A lysine on one strand of the B3 domain-containing protein At5g54067, from Brassicaceae, offers a binder two kinds of surface: a positively charged tip and a hydrocarbon stem against which rings can lie. The binder considered here is a nanobody (VHH), and the target sequence may represent a single domain of the protein.

Target: MNYNDPLEPAMIITKVLSKSDIVGNVVLPKAEVMSVLTRMNVNDQDLLNGVEVQVDDIMEDDLYTVTLKVSGIDKPKYYFGTGWSTMKHSLDLSEGDVLKLYWSHLDNKFVVLNFQYSVLPLMIPV

Starting nanobody: QVQLVESGGGLVQAGGSLRLSCAASGFTFGALWVYWYRQAPGKEREWVAAIFTADGDTEYADSVKGRFTISRDNAKNTVYLQMNSLKPEDTAVYYCYVRDGDKYWGQGTQVTVSA

The predicted pose of the binder on its target:
């Protein structure tokens, strides 16, 4: 991936980490996860069981494996299960830190956005 | 072996309070929706309240809003239902329920509210 290319805003997840995200599992913003899921080629049953995804910190050449999961039907919660504890400690994340992830469809992985980047303009409704 | 065990039920006068507990063993609540349901004699089981254990987000049935409070203590792997201003129509067996791949029900705890 060439990180100098503009990023699709629909493929970015941004989370300001809460105390519960650090103590336990990170809960991801529903709307942004649903936007990313349009490009991930996963089905609903896979998310209920958990989908292993790679998270790449390309600037530090570190690669993490986490499980993306969903719980609930009427009010779904999207979160990282297995692997989150290792990733958050390796990235030295604390309450109040901003976690930004970009879904690279071509590389089939998340990329940690800890570098300067450009974002494509939002679509203007006709 | 996954188990859910409810406790804290009993007999109470209308206007009184009870606190129910749902303790899990064989798995950790961690990050999932935990539900309370109840079933009165001759009626279908109905949803009461739910909590997402990771962030503490809650939902309530209209019939209990403002009177019941669901909470969790992840260190004890336990979810609670605080029931205040109890009414005779709250009389039921109360069940804890989770879906973690499979569906799991507790055995229930009886709540009886006398007039």
């Amino acid at each position: 991936m060439n990180y100098n290319d503009p990023l699709e805003p629909a493929m970015i997840i941004t989370k300001v980490l809460s105390k519960s995200d650090i103590v336990g599992n990170v809960v991801l913003p529903k709307a942004e996860v649903m936007s990313v899921l349009t490009r991930m080629n996963v089905n609903d049953q896979d998310l209920l069981n958990g989908v292993e995804v790679q998270v790449d910190d390309i600037m530090e050449d570190d690669l993490y494996t986490v499980t993306l999961k969903v719980s609930g039907i009427d009010k779904p919660k999207y979160y990282f299960g297995t692997g989150w504890s290792t990733m958050k400690h390796s990235l030295d994340l604390s309450e109040g830190d901003v976690l930004k992830l970009y879904w690279s469809h071509l590389d089939n992985k998340f990329v940690v956005l800890n570098f300067q980047y450009s974002v494509l303009p939002l679509m203007i409704p006709v | 072996q996954v188990q859910l065990v409810e406790s804290g039920g009993g007999l109470v006068q209308a206007g009184g309070s009870l606190r129910l507990s749902c303790a899990a063993s064989g798995f950790t609540f961690g990050a999932l929706w935990v539900y309370w349901y109840r079933q009165a004699p001759g009626k279908e089981r109905e949803w009461v309240a739910a909590i997402f254990t990771a962030d503490g987000d809650t939902e309530y049935a209209d019939s209990v809003k403002g009177r019941f409070t669901i909470s969790r203590d992840n260190a004890k792997n336990t979810v609670y239902l605080q029931m205040n201003s109890l009414k005779p129509e709250d009389t039921a067996v109360y069940y804890c329920y989770v879906r973690d791949g499979d569906k799991y029900w507790g055995q229930g705890t009886q709540v009886t509210v006398s007039a």

Residues are numbered sequentially along each chain, without an antibody numbering scheme. All structures and binding effects here are computed estimates that only experiment could confirm.

The lysine is the target's K77. In the starting model, the binder's W33 (CDR1) and F52 (CDR2) rest against it, while D55, D57 and E59 of CDR2 form salt bridges with K77, the nearby K75, or both. W33 also hydrogen-bonds to the target's S71 and to the backbone of K75. Each round makes replacements in the reference, the best design so far, and is judged against it.

## Round 1: A31G

Were the binder to take on A31G, the predicted result would be a large loss of binding. A31, in CDR1, lies against the target's N25 and Y79 and makes a backbone hydrogen bond to Y79. With glycine, no reliable complex emerges. Removing the methyl group plausibly costs packing and loosens the loop. The starting design remains the reference.

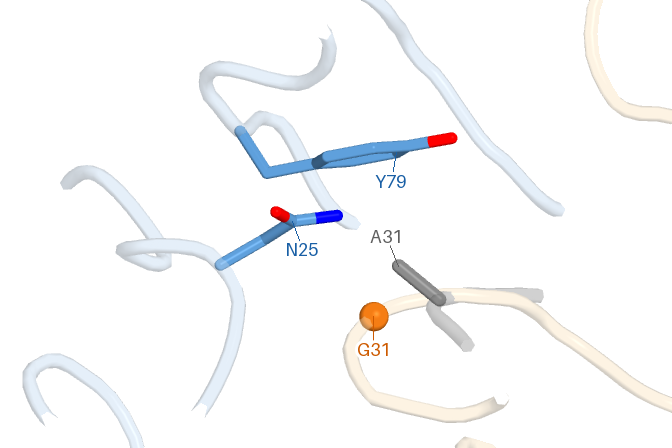
A31G beside the target's N25 and Y79, with the old side chain in gray, the new in orange and target residues in blue. Throughout, dashed lines are the polar contacts of just the one model drawn; the text counts only contacts that most of the models share.

## Round 2: A31V

Binding-wise, the A31V variant is predicted to be improved. Valine keeps the contacts with N25 and Y79 but not the hydrogen bond, and in CDR3 the binder's G101 gains a backbone-to-backbone hydrogen bond with the target's L48. A compact, branched side chain may fill the space better and steady the loop. A31V enters the reference.

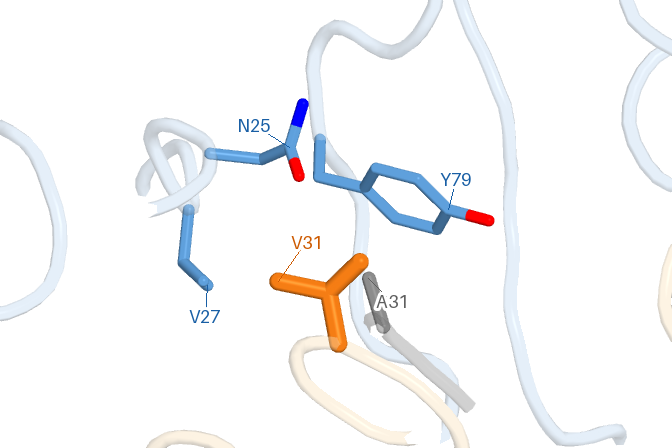
A31V with the target's N25, V27 and Y79.

## Round 3: D57F/G101P

Carrying D57F/G101P, the binder is expected to be far weaker than the reference. D57 has salt bridges to K75 and K77, and G101 has its bond to L48; the variant cannot be placed with confidence. Phenylalanine has no charge to offer the lysines, and proline restricts the backbone and lacks an amide hydrogen. Either could be responsible, and neither is kept.

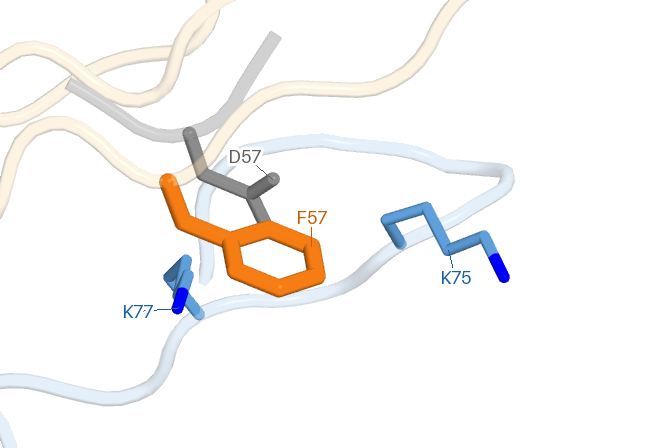
D57F with the target's K75 and K77.

## Round 4: V31D/F52D

With V31D/F52D, the computed result is a large loss of binding. In the reference, V31 meets N25 and Y79, while F52 leans on the target's V27 and K77. The variant has no dependable binding arrangement. Although aspartate might seem a good partner for K77, both replacements put charge where nonpolar side chains were packed, a likely cost that cannot be divided between them. Both are discarded.

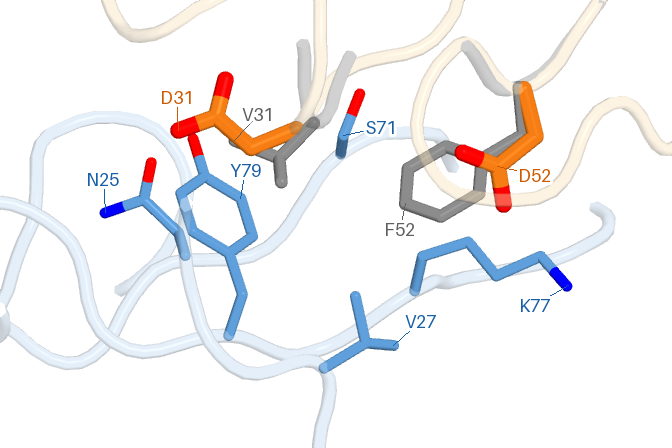
V31D/F52D laid onto the earlier design's pose, near the target's N25, V27, K77 and Y79.

## Round 5: Y35F

Predicted binding is severely impaired in the Y35F variant. Y35, in CDR1, only grazes the target's G72 and I73, yet without its hydroxyl the position of the binder becomes uncertain. Such light contacts do not explain so large an effect. Tyrosine stays.

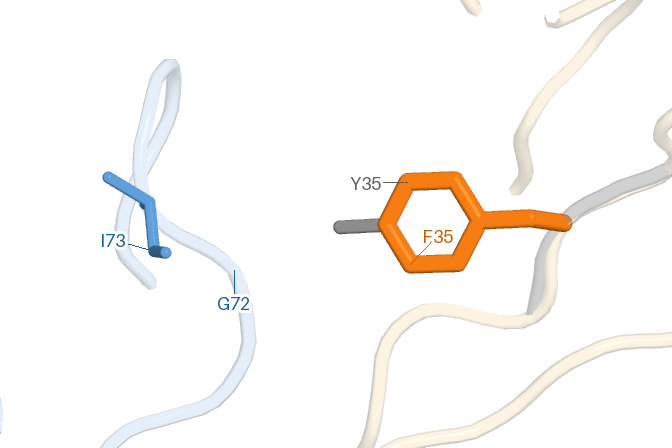
Y35F laid onto the earlier design's pose, beside the target's G72 and I73.

## Round 6: L32F

Carrying L32F, the binder is probably much weaker than the reference, by prediction. L32 makes only glancing contact with S71 and Y79, and phenylalanine yields no trustworthy complex. Since this residue sits between the binder's V31 and W33, a bulkier ring might disturb how CDR1 presents them. Leucine is retained.

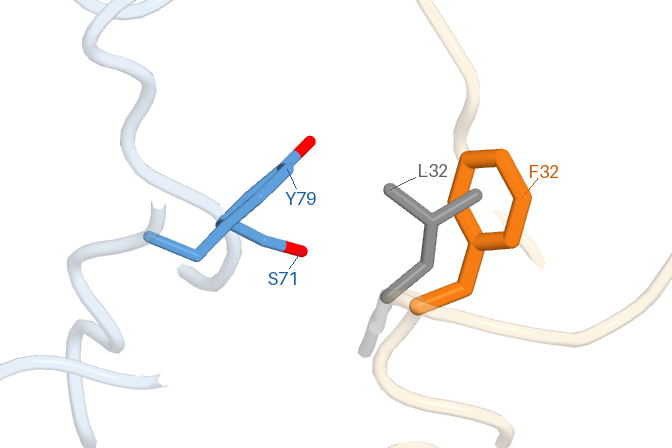
L32F with the target's S71 and Y79.

## Round 7: G30F

Were the binder to take on G30F, modelled binding would improve. G30, in CDR1, has no consistent contact with the target, whereas phenylalanine just reaches the target's G24 and N25. That is little new surface, so part of the benefit may come from restraining a flexible glycine position. G30F joins A31V in the reference.

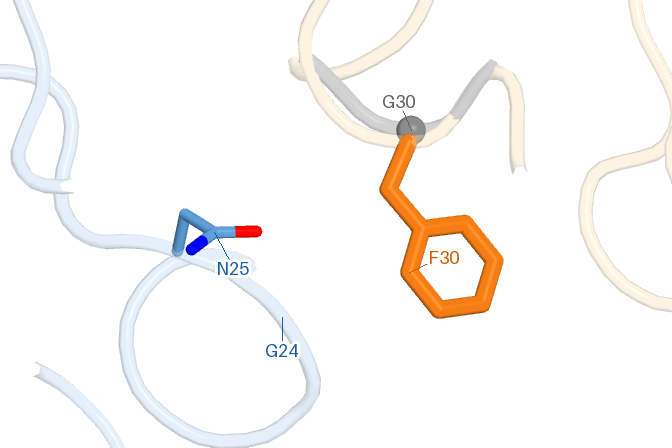
G30F with the target's G24 and N25.

## Round 8: D57E/R99Q

The D57E/R99Q variant shows improved predicted binding. In the current reference, D57 packs and pairs with K77 alone; glutamate, one methylene longer, forms salt bridges with both K75 and K77. In CDR3, Q99 rests on L48 just as R99 does. Longer reach and the removal of a positive charge could each suit this lysine-rich site, but their contributions are not separated. Both are carried forward.

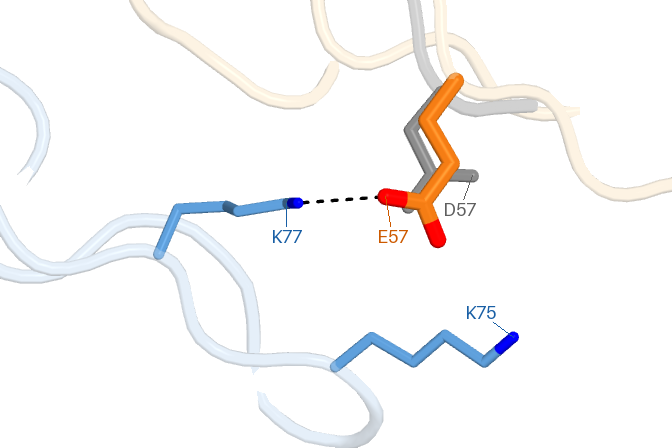
D57E with the target's K75 and K77.

## Round 9: E59Y

Carrying E59Y, the binder is expected to bind far more weakly than the reference. E59 lies along K75 and forms a salt bridge with it. Tyrosine keeps only the packing, and the binder's F30 settles against G24 without making up the difference. The cause could be the missing charge or the bulk of the ring, which this round cannot distinguish. Glutamate stays.

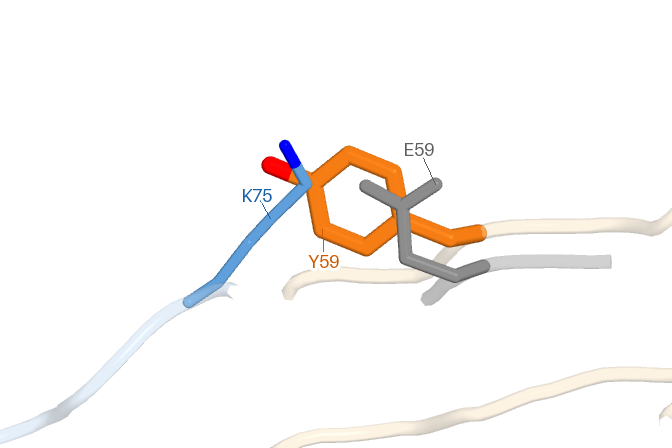
E59Y with the target's K75.

## Round 10: D100S

Were D100S introduced, the predicted result would be a large loss of binding. D100, in CDR3, forms a salt bridge with K69 on a strand of the target. Serine, shorter and neutral, merely brushes L48 and K69. The ion pair therefore appears to be an important anchor for this loop, and aspartate is retained.

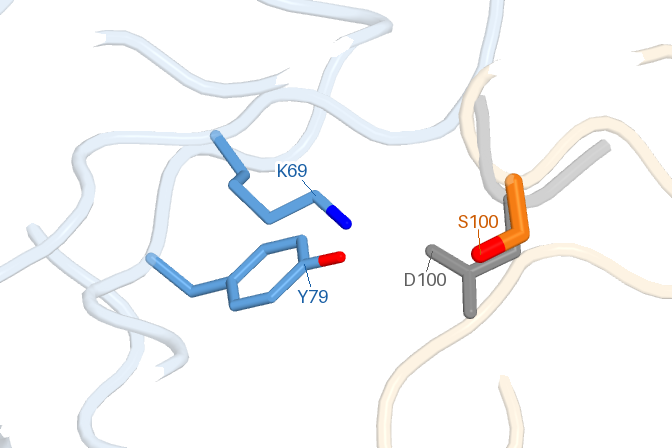
D100S with the target's K69 and Y79.

## Round 11: G101Y

In terms of computed binding, the G101Y variant is heavily impaired. The backbone of G101 bonds to that of L48, in a target helix, and with tyrosine no convincing complex is found. So close an approach may leave no room for a side chain, or may require a conformation that favors glycine. Either reading also fits the proline variant of round 3. The reference is unchanged.

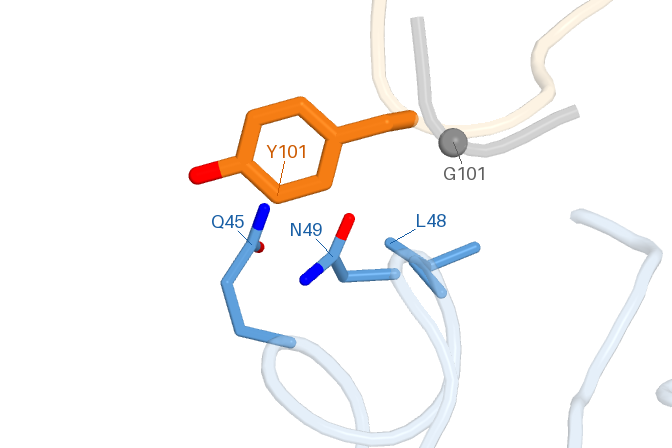
G101Y with the target's Q45, L48 and N49.

## Round 12: Y35F

Carrying Y35F, now alongside G30F/D57E/R99Q, the binder is predicted to be weaker than the reference. The light contact of Y35 with G72 and I73 gives way to no steady contact at all. The penalty is smaller than in round 5, but its direction is the same, suggesting a role for the hydroxyl that the contacts do not fully reveal. Tyrosine again stays.

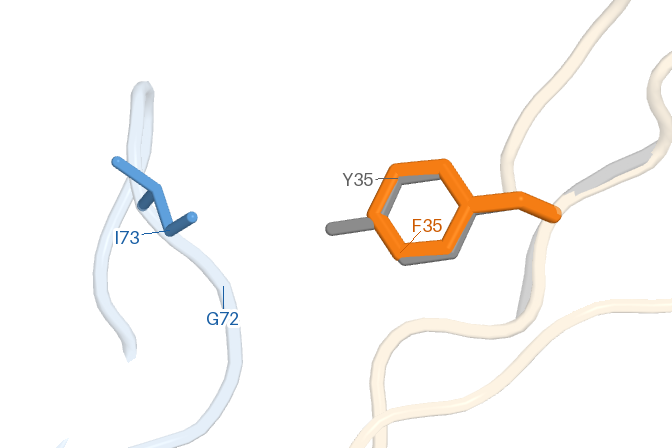
Y35F with the target's G72 and I73.

## Round 13: W33E/F52Q

Were the binder to take on W33E/F52Q, a large loss of binding would be expected. W33 spreads across S71, G72, K75 and K77 and hydrogen-bonds to S71 and the K75 backbone, while F52 covers V27 and K77. The variant has no well-defined placement. Polar side chains presumably cannot replace these broad aromatic surfaces, even with an acid offered to the lysines, though neither replacement can be blamed alone. Both rings are kept.

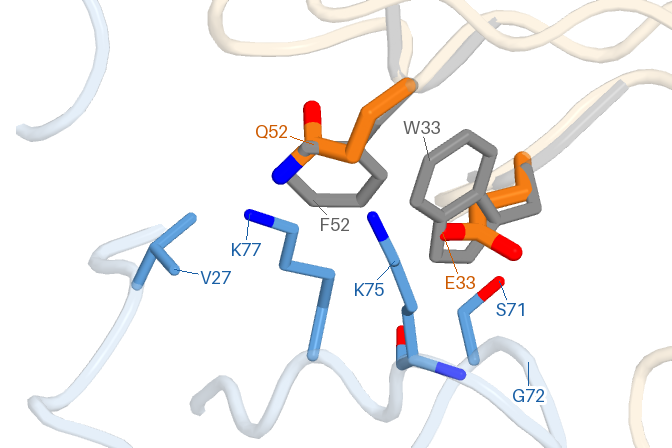
W33E/F52Q laid onto the earlier design's pose, with the target's V27, S71, G72, K75 and K77.

## Round 14: E59Q

Predicted binding is essentially unchanged in the E59Q variant. Glutamine still lies along K75 but forms no salt bridge. This clarifies round 9: the charge appears dispensable, perhaps because the binder's E57 also pairs with K75, so the tyrosine penalty more likely reflects size or shape. The reference keeps E59.

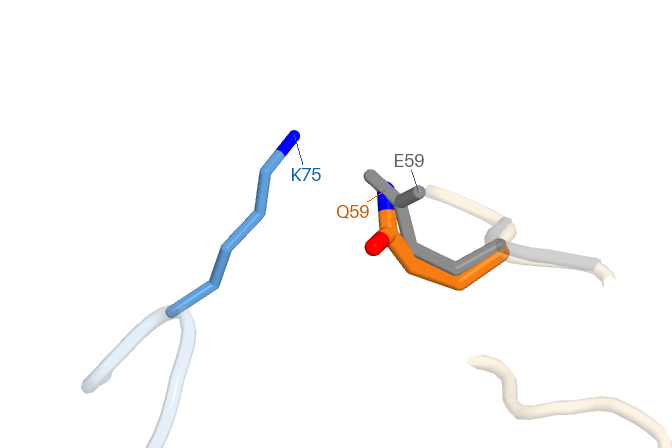
E59Q with the target's K75.

## Round 15: V31Y

Carrying V31Y, the binder is computed to be weaker than the reference. Like valine, tyrosine meets N25 and Y79, and it adds a hydrogen bond to the N25 backbone and another from its own backbone to Y79. However, the binder's F52 loses contact with V27. The large ring may shift neighboring packing at a cost that outweighs the added bonds. Valine stays.

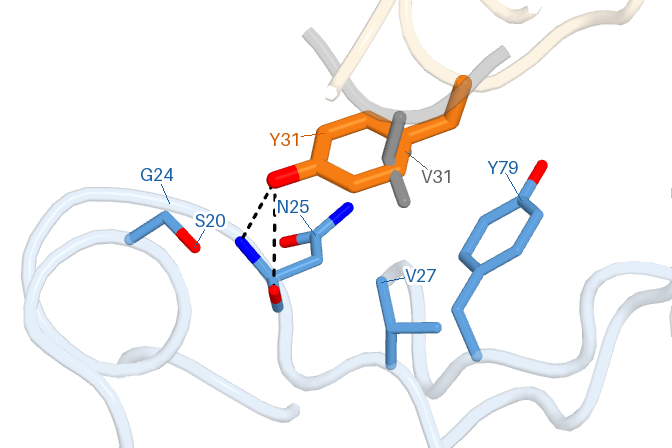
V31Y with the target's S20, G24, N25, V27 and Y79.

## Round 16: V31S/Q99Y

With V31S/Q99Y, the predicted result is a large loss of binding. V31 against N25 and Y79, and Q99 against L48, give way to a complex that cannot be modelled reliably. Serine offers less nonpolar surface, in keeping with the other results at position 31, but tyrosine could equally crowd CDR3. Neither is adopted.

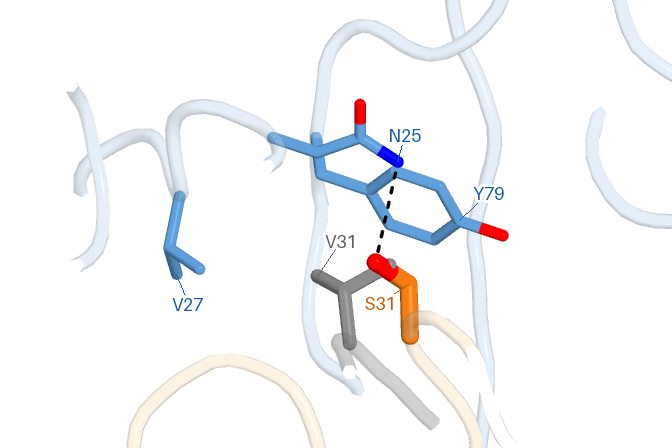
V31S with the target's N25, V27 and Y79.

## What the target wants from a binder

The best design overall carries G30F/A31V/D57E/R99Q. It is predicted to bind far better than the starting nanobody, and its interface is modelled with confidence.

Final nanobody: QVQLVESGGGLVQAGGSLRLSCAASGFTFFVLWVYWYRQAPGKEREWVAAIFTADGETEYADSVKGRFTISRDNAKNTVYLQMNSLKPEDTAVYYCYVQDGDKYWGQGTQVTVSA

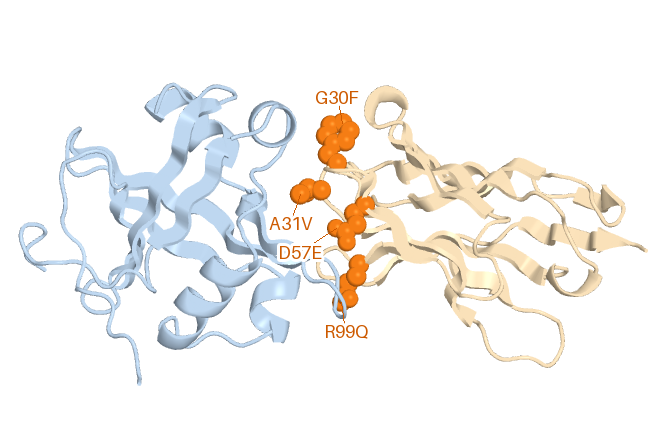
The final complex, with the target in pale blue, the binder in pale orange and side chains that differ from the start as orange spheres.

The predictions favor an aromatic center bordered by acids. The binder's W33 and F52 cover the target's S71, G72, K75, K77 and V27, although they are tested only in combined replacements. D55, never varied, pairs with K77, and E57 reaches both K75 and K77. Position 59 accepts glutamate or glutamine along K75.

In CDR1, the models prefer a compact nonpolar side chain at 31 against N25 and Y79, with valine ahead of alanine, glycine and tyrosine. They also favor phenylalanine at 30, leucine at 32 and tyrosine at 35, despite the sparse contacts of all three. In CDR3, they favor an acid at 100 for K69 and glycine at 101 for the backbone approach to L48, with Q99 packed alongside.

The predictions argue against stripping out the central rings, replacing D100 with serine, removing the Y35 hydroxyl, or forcing aromatic bulk into binder positions 31, 32, 59 and 101.